# Side-chain swaps in a minibinder against a cystatin domain-containing protein

The target is a cystatin domain-containing protein from Mesangiospermae.

Target sequence: MSRISHSTLLIFLSLLLLLRRSGGALAGGWQPIPDPTDKYVVEIAKFAVEEHNNKTNSQLKFGRVLKGDEQVVSGMNYRLFVEANHEGGLDEYVTVVYDKPWEKLRTLTSFDKVV

Starting binder: DAEILRKVKEHHLGTIRRLIDRNGFSKEEAREQATAVFDRLARDEPNPAYKQVFREAKEEFLARLAAE

A model of the two together, with the target as the first chain:
Amino acid sequence: MSRISHSTLLIFLSLLLLLRRSGGALAGGWQPIPDPTDKYVVEIAKFAVEEHNNKTNSQLKFGRVLKGDEQVVSGMNYRLFVEANHEGGLDEYVTVVYDKPWEKLRTLTSFDKVV
Amino acid sequence: DAEILRKVKEHHLGTIRRLIDRNGFSKEEAREQATAVFDRLARDEPNPAYKQVFREAKEEFLARLAAE
């Protein structure tokens, strides 16, 4: 007959509760985009490449979205990892786009080359 | 105006429903997550009309969830 102390049980239950909270907090974080080929996600990524090209006088050619995350705000923030052609080679970029569909407002927040 | 506010509400109701379904939350977890996200949206929103939309969207979401 084994005995589990009240303290040990409380610690174990607390650890289980902490583990349950770690993965799904919509209010505080980025959520993975399950389908990086989603038409709207691709549209956001193409906007990011086009806006970057215009601002920096570059000629990147959009290839595909590798992966990304979304964050609910008043609208949506997208953080996308994008493959694009640069001078005949494929490079990876990380970009953040803010999107307010009801205002038809879309803003490139950042666009950076990944090593 | 009223059309813009309706679109704001519909966008957030649809988006938060999609995220909740994708995560496979239980009904109790879904209630907690929806409450937290709408409360944050309302808290952080400087526009009073949008802030009120987020409060209303929260109640509509929770009512629909309870009816399931």

All structures and effects on binding described here are computed, not measured.

Step 1. The binder receives Arg22Gln and Phe38Trp. In helix 1, Arg22 forms a salt bridge with target Glu70, hydrogen-bonds to the Pro32 backbone and rests against Pro34; Phe38, in helix 2, has no lasting target contact. The predicted effect is stronger binding, and both swaps enter the running best. Gln22 keeps only the Pro34 contact and Trp38 adds none, so the contacts do not explain the gain.

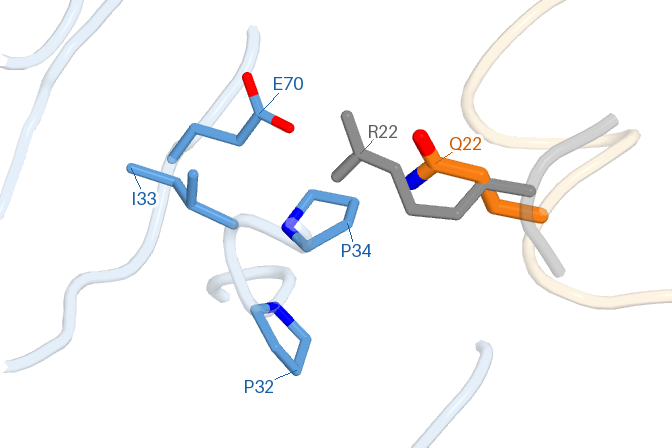
Arg22Gln near target Pro32, Pro34 and Glu70, with the old side chain gray, the new one orange and target residues blue. Dashes in these pictures mark polar contacts in a single prediction; only those that persist from model to model count as bonds in the text.

Step 2. Arg18Lys and Gln22Ile replace helix 1 residues that pair with target Glu70 and touch target Pro34, respectively. The prediction is strongly unfavorable, and both are dropped. Lys18 keeps the salt bridge, while Ile22 only grazes Pro34. Branched isoleucine may fit poorly, but neither swap is tested alone.

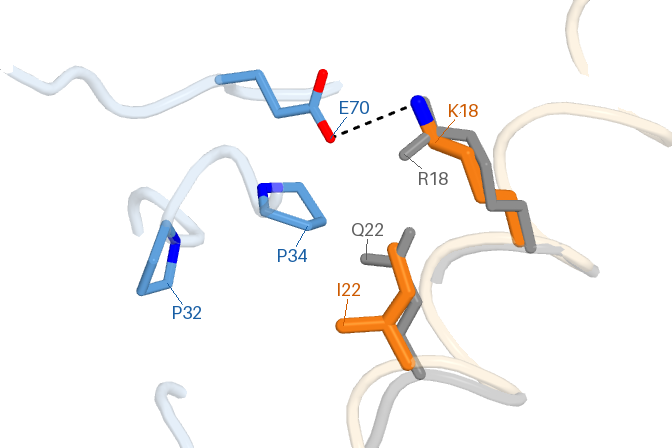
Gln22Ile and Arg18Lys near target Pro32, Pro34 and Glu70.

Step 3. Val8Ala shortens a helix 1 side chain lying against target Trp102. Carrying it, the binder is predicted to bind more strongly than the running best, and the swap is kept. Ala8 still touches Trp102; it may leave the bulky ring more room, and alanine also suits helices better than valine.

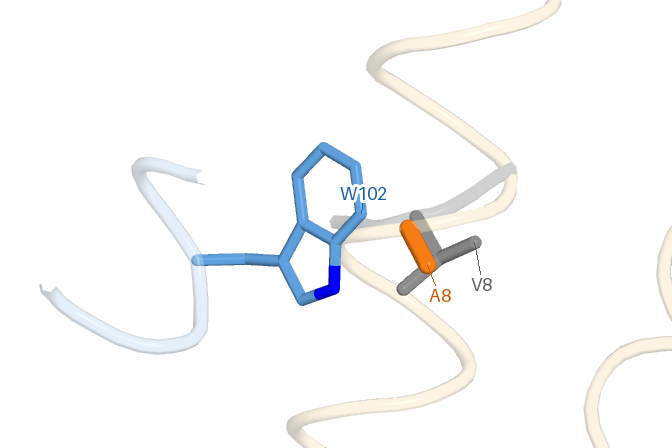
Val8Ala beside target Trp102.

Step 4. Ala8Val accompanies His12Trp in helix 1. Both old residues touch target Trp102, and His12 also contacts Ser74 and hydrogen-bonds to the target backbone at Val73 and Gly75. Modelling places the pair far below the running best. Val8 still meets Trp102, while Trp12 lies against target Val72, Gly75, Met76 and Trp102 without those bonds. Binder Lys7, Thr15 and Leu19 also lose contacts. Both the missing bonds and the restored valine probably contribute.

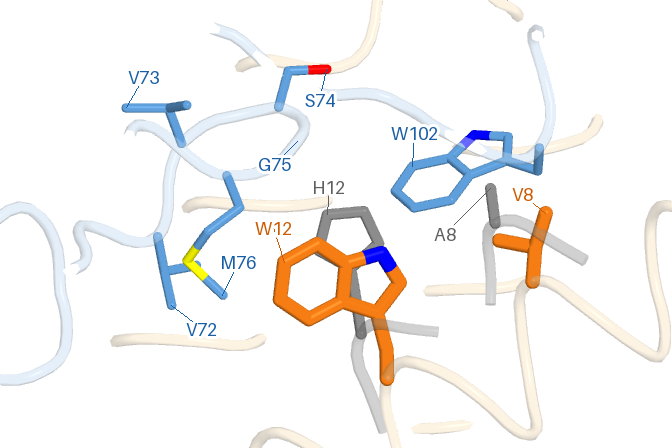
His12Trp and Ala8Val with target Val72 through Met76 and Trp102.

Step 5. Glu10Asn removes a helix 1 charge that has no stable target partner. The variant shows essentially no change in computed affinity and is not kept. Asn10 finds no partner either, and binder Leu19 loses contact with target Glu70 at no evident cost.

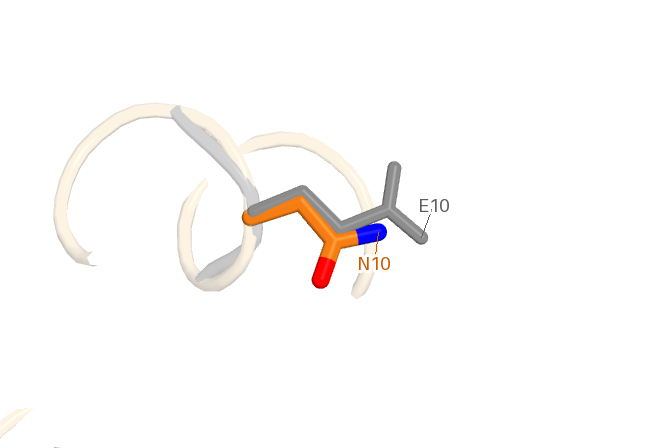
Glu10Asn, with no target residue near enough to draw.

Step 6. Ala8Arg alters the contact with target Trp102, and Tyr50His replaces a helix 3 residue hydrogen-bonded to target Trp102 and Glu103. Engineered into the running best, the pair greatly loosens predicted binding. Arg8 keeps Trp102 and hydrogen-bonds to target Ser74, but approaches the like-charged target Lys100. His50 disengages, and binder Lys7 and His12 lose contacts. Repulsion, crowding and lost bonds could all contribute.

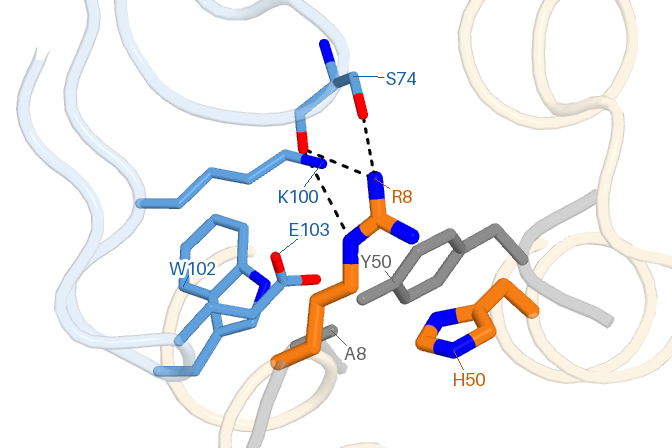
Ala8Arg and Tyr50His with target Ser74, Lys100, Trp102 and Glu103.

Step 7. Arg18Lys and Tyr50Gln change the binder's partners for target Glu70 and for target Trp102 and Glu103, respectively. The expected effect is much weaker binding. Lys18 retains the salt bridge, but Gln50 merely brushes target Ser74, probably lacking the reach of tyrosine. The share due to each swap is unresolved.

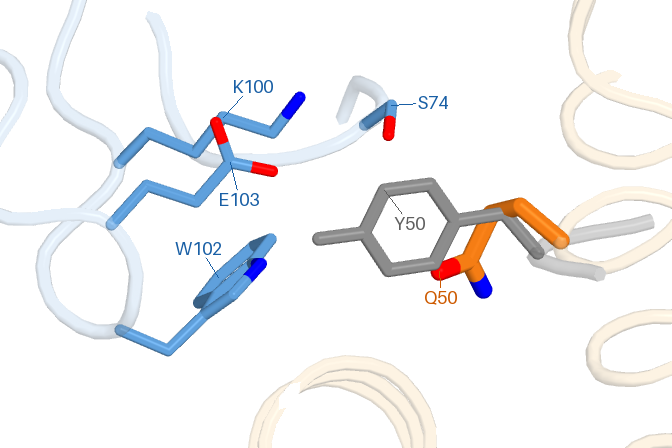
Tyr50Gln with target Ser74, Lys100, Trp102 and Glu103.

Step 8. Gln33Phe replaces a helix 2 residue hydrogen-bonded to the target Leu26 backbone, and Tyr50Leu replaces the partner of target Trp102 and Glu103. Against the target, the pair is predicted to be highly unfavorable. No reliable bound arrangement emerges. Neither new side chain can form those hydrogen bonds, which is a plausible cause.

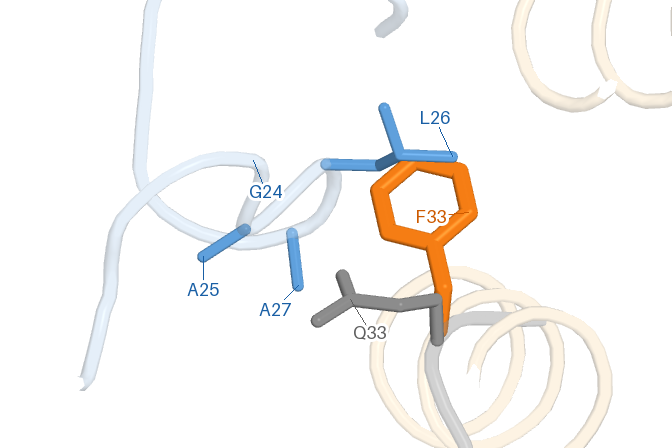
Gln33Phe, overlaid on the earlier design's pose, near target Gly24 through Ala27.

Step 9. His11Phe changes a helix 1 ring that rests on target Met76 and Trp102. With this swap, the binder is expected to bind more tightly, and it becomes the running best. Phe11 keeps both contacts and adds target Gly75 and Pro101. The larger, nonpolar ring probably covers this hydrophobic patch more fully.

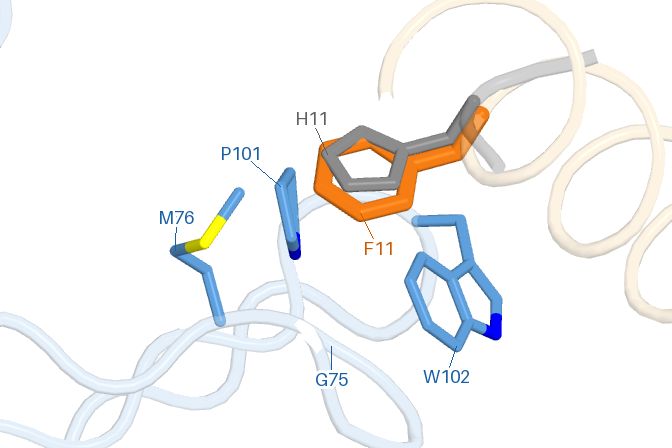
His11Phe with target Gly75, Met76, Pro101 and Trp102.

Step 10. Ala8Ile and Gln33Val alter the contact with target Trp102 and the hydrogen bond to the target Leu26 backbone. Prediction places the pair far below the running best. Ile8 still touches Trp102, while Val33 meets target Gly23 and Leu26 without the bond. Binder Gln22 and Asn23 gain hydrogen bonds, but Tyr50 loses its hold on target Trp102 and Glu103, suggesting that the binder shifts.

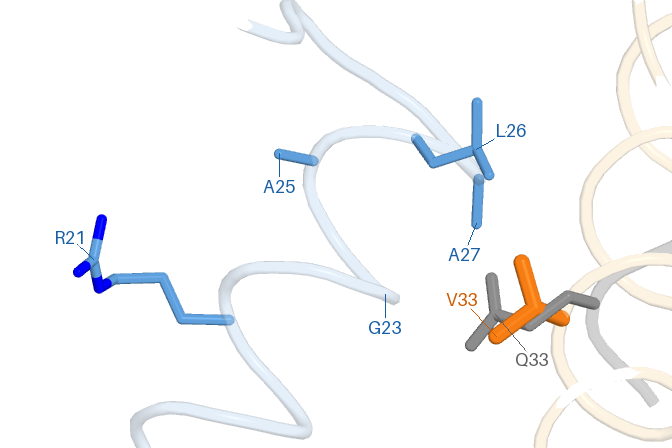
Gln33Val near target Gly23, Leu26 and Ala27.

Step 11. Phe11Asn replaces the ring covering target Gly75, Met76, Pro101 and Trp102. The variant shows a loss in computed affinity. Asn11 reaches only Trp102 and is probably too small and polar for this patch.

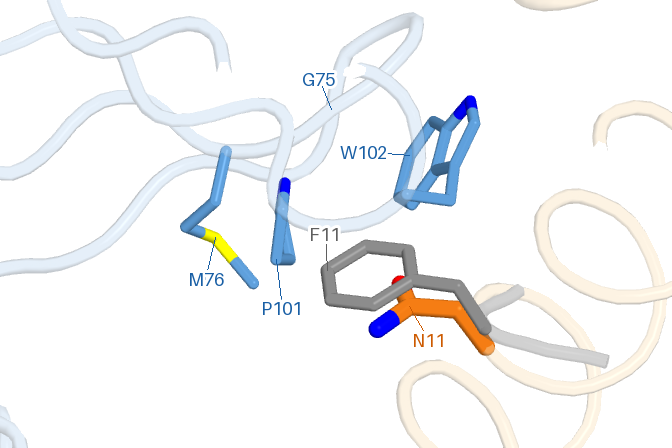
Phe11Asn with target Gly75, Met76, Pro101 and Trp102.

Step 12. Glu29Asp shortens a helix 2 residue with no persistent target contact. Built into the running best, it roughly preserves predicted binding and is not adopted. Asp29 keeps the charge and also stays unengaged, which may explain the tolerance.

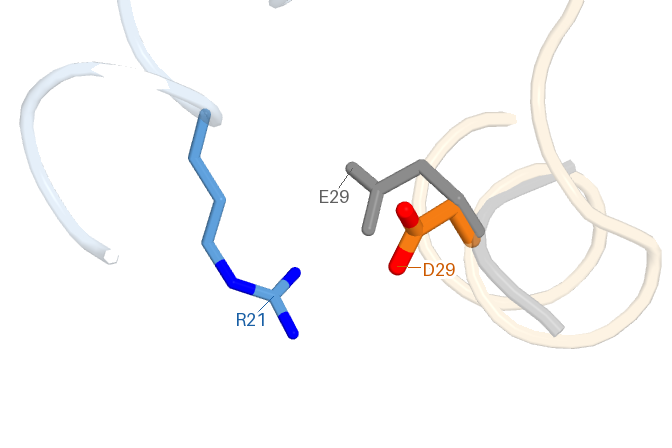
Glu29Asp near target Arg21.

Step 13. Leu19Ala trims a helix 1 residue touching target Leu26, Gln31, Glu70 and Val72. The modelled effect is weaker binding. Ala19 retains only Leu26, and binder Tyr50 stops packing against target Trp102. Leucine's bulk appears necessary to span this surface.

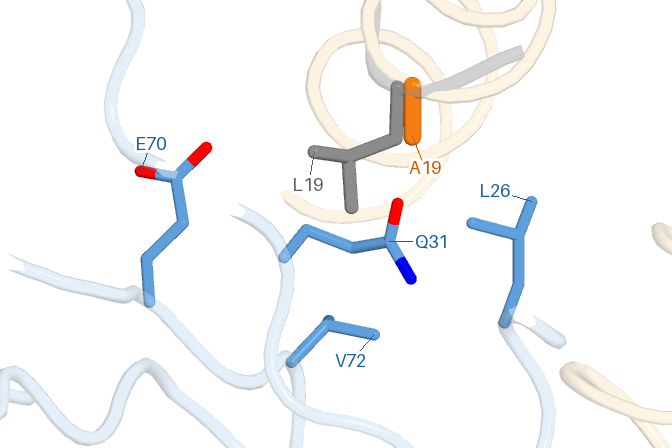
Leu19Ala with target Leu26, Gln31, Glu70 and Val72.

Step 14. His12Phe replaces the ring hydrogen-bonded to the target backbone at Val73 and Gly75. The computed result is strongly unfavorable. Phe12 touches target Val72, Ser74, Gly75 and Trp102 but forms neither bond. Binder Leu41 gains a contact, while Lys7, Phe11 and Thr15 lose some. This target loop seems to need polar partners that packing cannot replace.

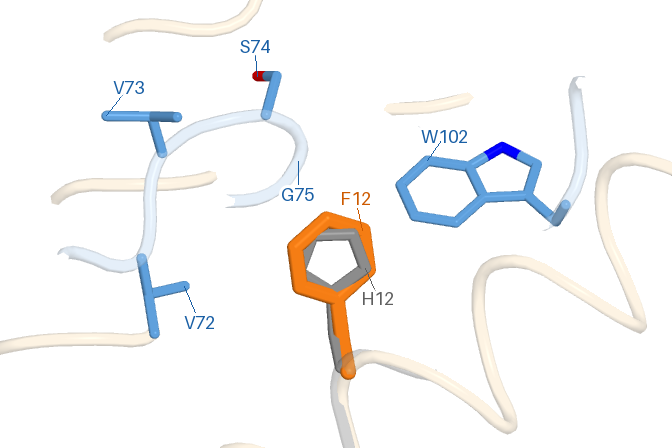
His12Phe with target Val72 through Gly75 and Trp102.

Step 15. Ala42Ile in helix 2 and Gln52Glu in helix 3 change residues without lasting target contacts. Carrying both, the binder is predicted to bind much like the running best, and neither is kept. The new residues also stay off the target, which probably accounts for the result.

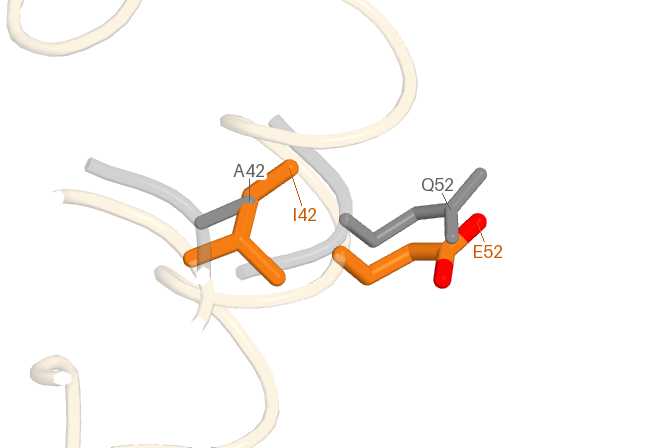
Ala42Ile and Gln52Glu, with no target residue near enough to draw.

Step 16. Phe11Lys puts a charge where the ring meets target Gly75, Met76, Pro101 and Trp102. Modelling places it below the running best. Lys11 contacts only Trp102, and target Val72 trades binder Thr15 and Leu19 for Leu41. A flexible, charged chain probably covers the patch less well than a flat ring.

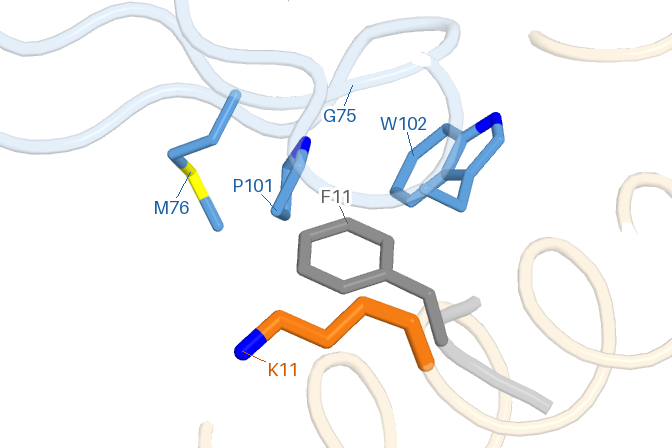
Phe11Lys with target Gly75, Met76, Pro101 and Trp102.

Step 17. Ala8Leu and Gln22Ile replace residues touching target Trp102 and Pro34, respectively. The variant shows a loss in predicted affinity. Both contacts persist and so offer no explanation, though the result fits a preference for a small residue at binder position 8.

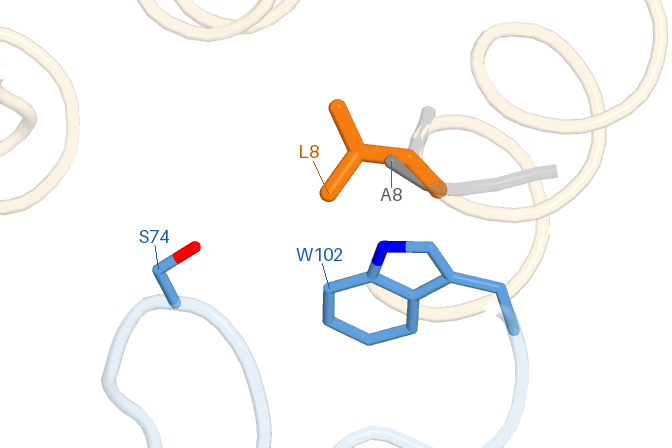
Ala8Leu near target Ser74 and Trp102.

Step 18. Ala8Phe and His12Phe replace neighbors of target Trp102, of which His12 also bonds to the target Val73 and Gly75 backbone. Introduced into the running best, they greatly loosen predicted binding. The binder cannot be placed with confidence. His12Phe is already costly alone, so any added crowding from Phe8 remains uncertain.

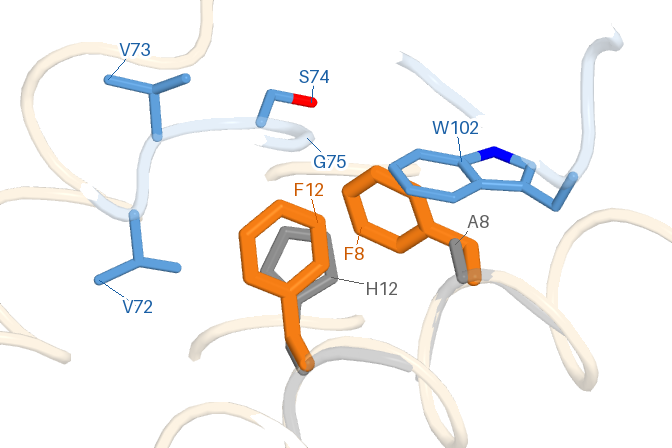
His12Phe and Ala8Phe, overlaid on the earlier design's pose, with target Val72 through Gly75 and Trp102.

Step 19. Ile16Lys changes a helix 1 residue that makes no consistent target contact. The expected effect is much weaker binding. No dependable complex is obtained, so contacts cannot explain the loss. Isoleucine may support the binder's own hydrophobic core, where a charge would be disruptive.

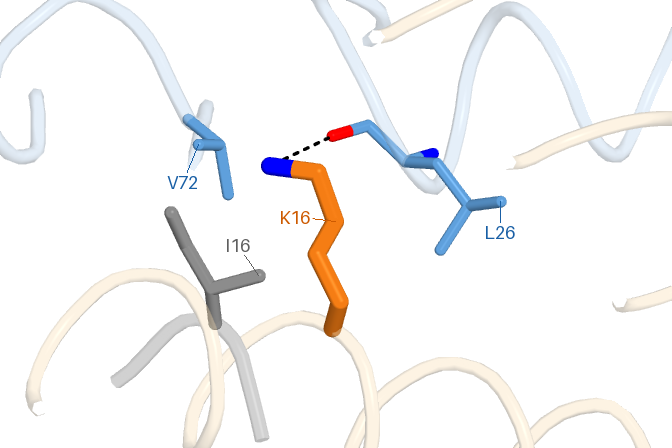
Ile16Lys near target Leu26 and Val72.

The best design overall comes from step 9 and carries Val8Ala, His11Phe, Arg22Gln and Phe38Trp. Its interface is modelled with confidence, and its predicted binding is far better than that of the starting binder.

Final binder: DAEILRKAKEFHLGTIRRLIDQNGFSKEEAREQATAVWDRLARDEPNPAYKQVFREAKEEFLARLAAE

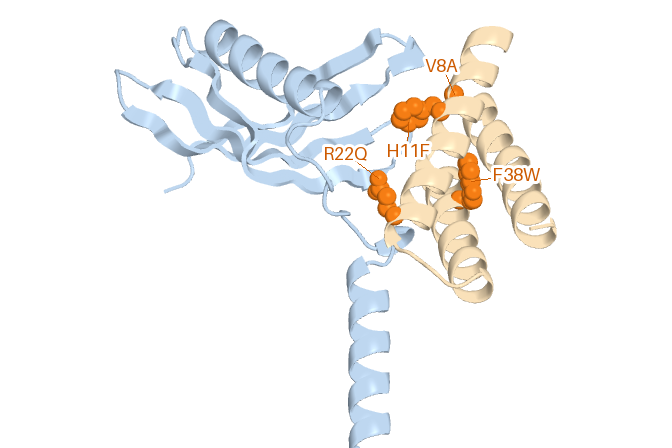
The final complex, with the target pale blue, the binder pale orange and side chains that differ from the start as orange spheres.

The predictions favor a binder whose helix 1 fits closely around target Trp102 and the Val73 to Gly75 loop. They prefer a small alanine at binder position 8, a nonpolar aromatic ring at 11, a histidine that bonds to the target backbone at 12, and a bulky aliphatic residue such as leucine at 19. Single swaps support each of these choices.

Less directly, the predictions favor keeping the hydrogen bonds from binder Tyr50 to target Trp102 and Glu103 and from binder Gln33 to the target Leu26 backbone. The same holds for Arg18 opposite target Glu70 and Gln22 opposite target Pro34, since all these positions change only in paired swaps. The predictions disfavor bulk at binder position 8, where positive charge also approaches target Lys100, small polar or charged residues at 11, larger hydrophobic rings at 12, and lysine at 16. The swaps tried at binder positions 10, 29, 42 and 52 make little predicted difference.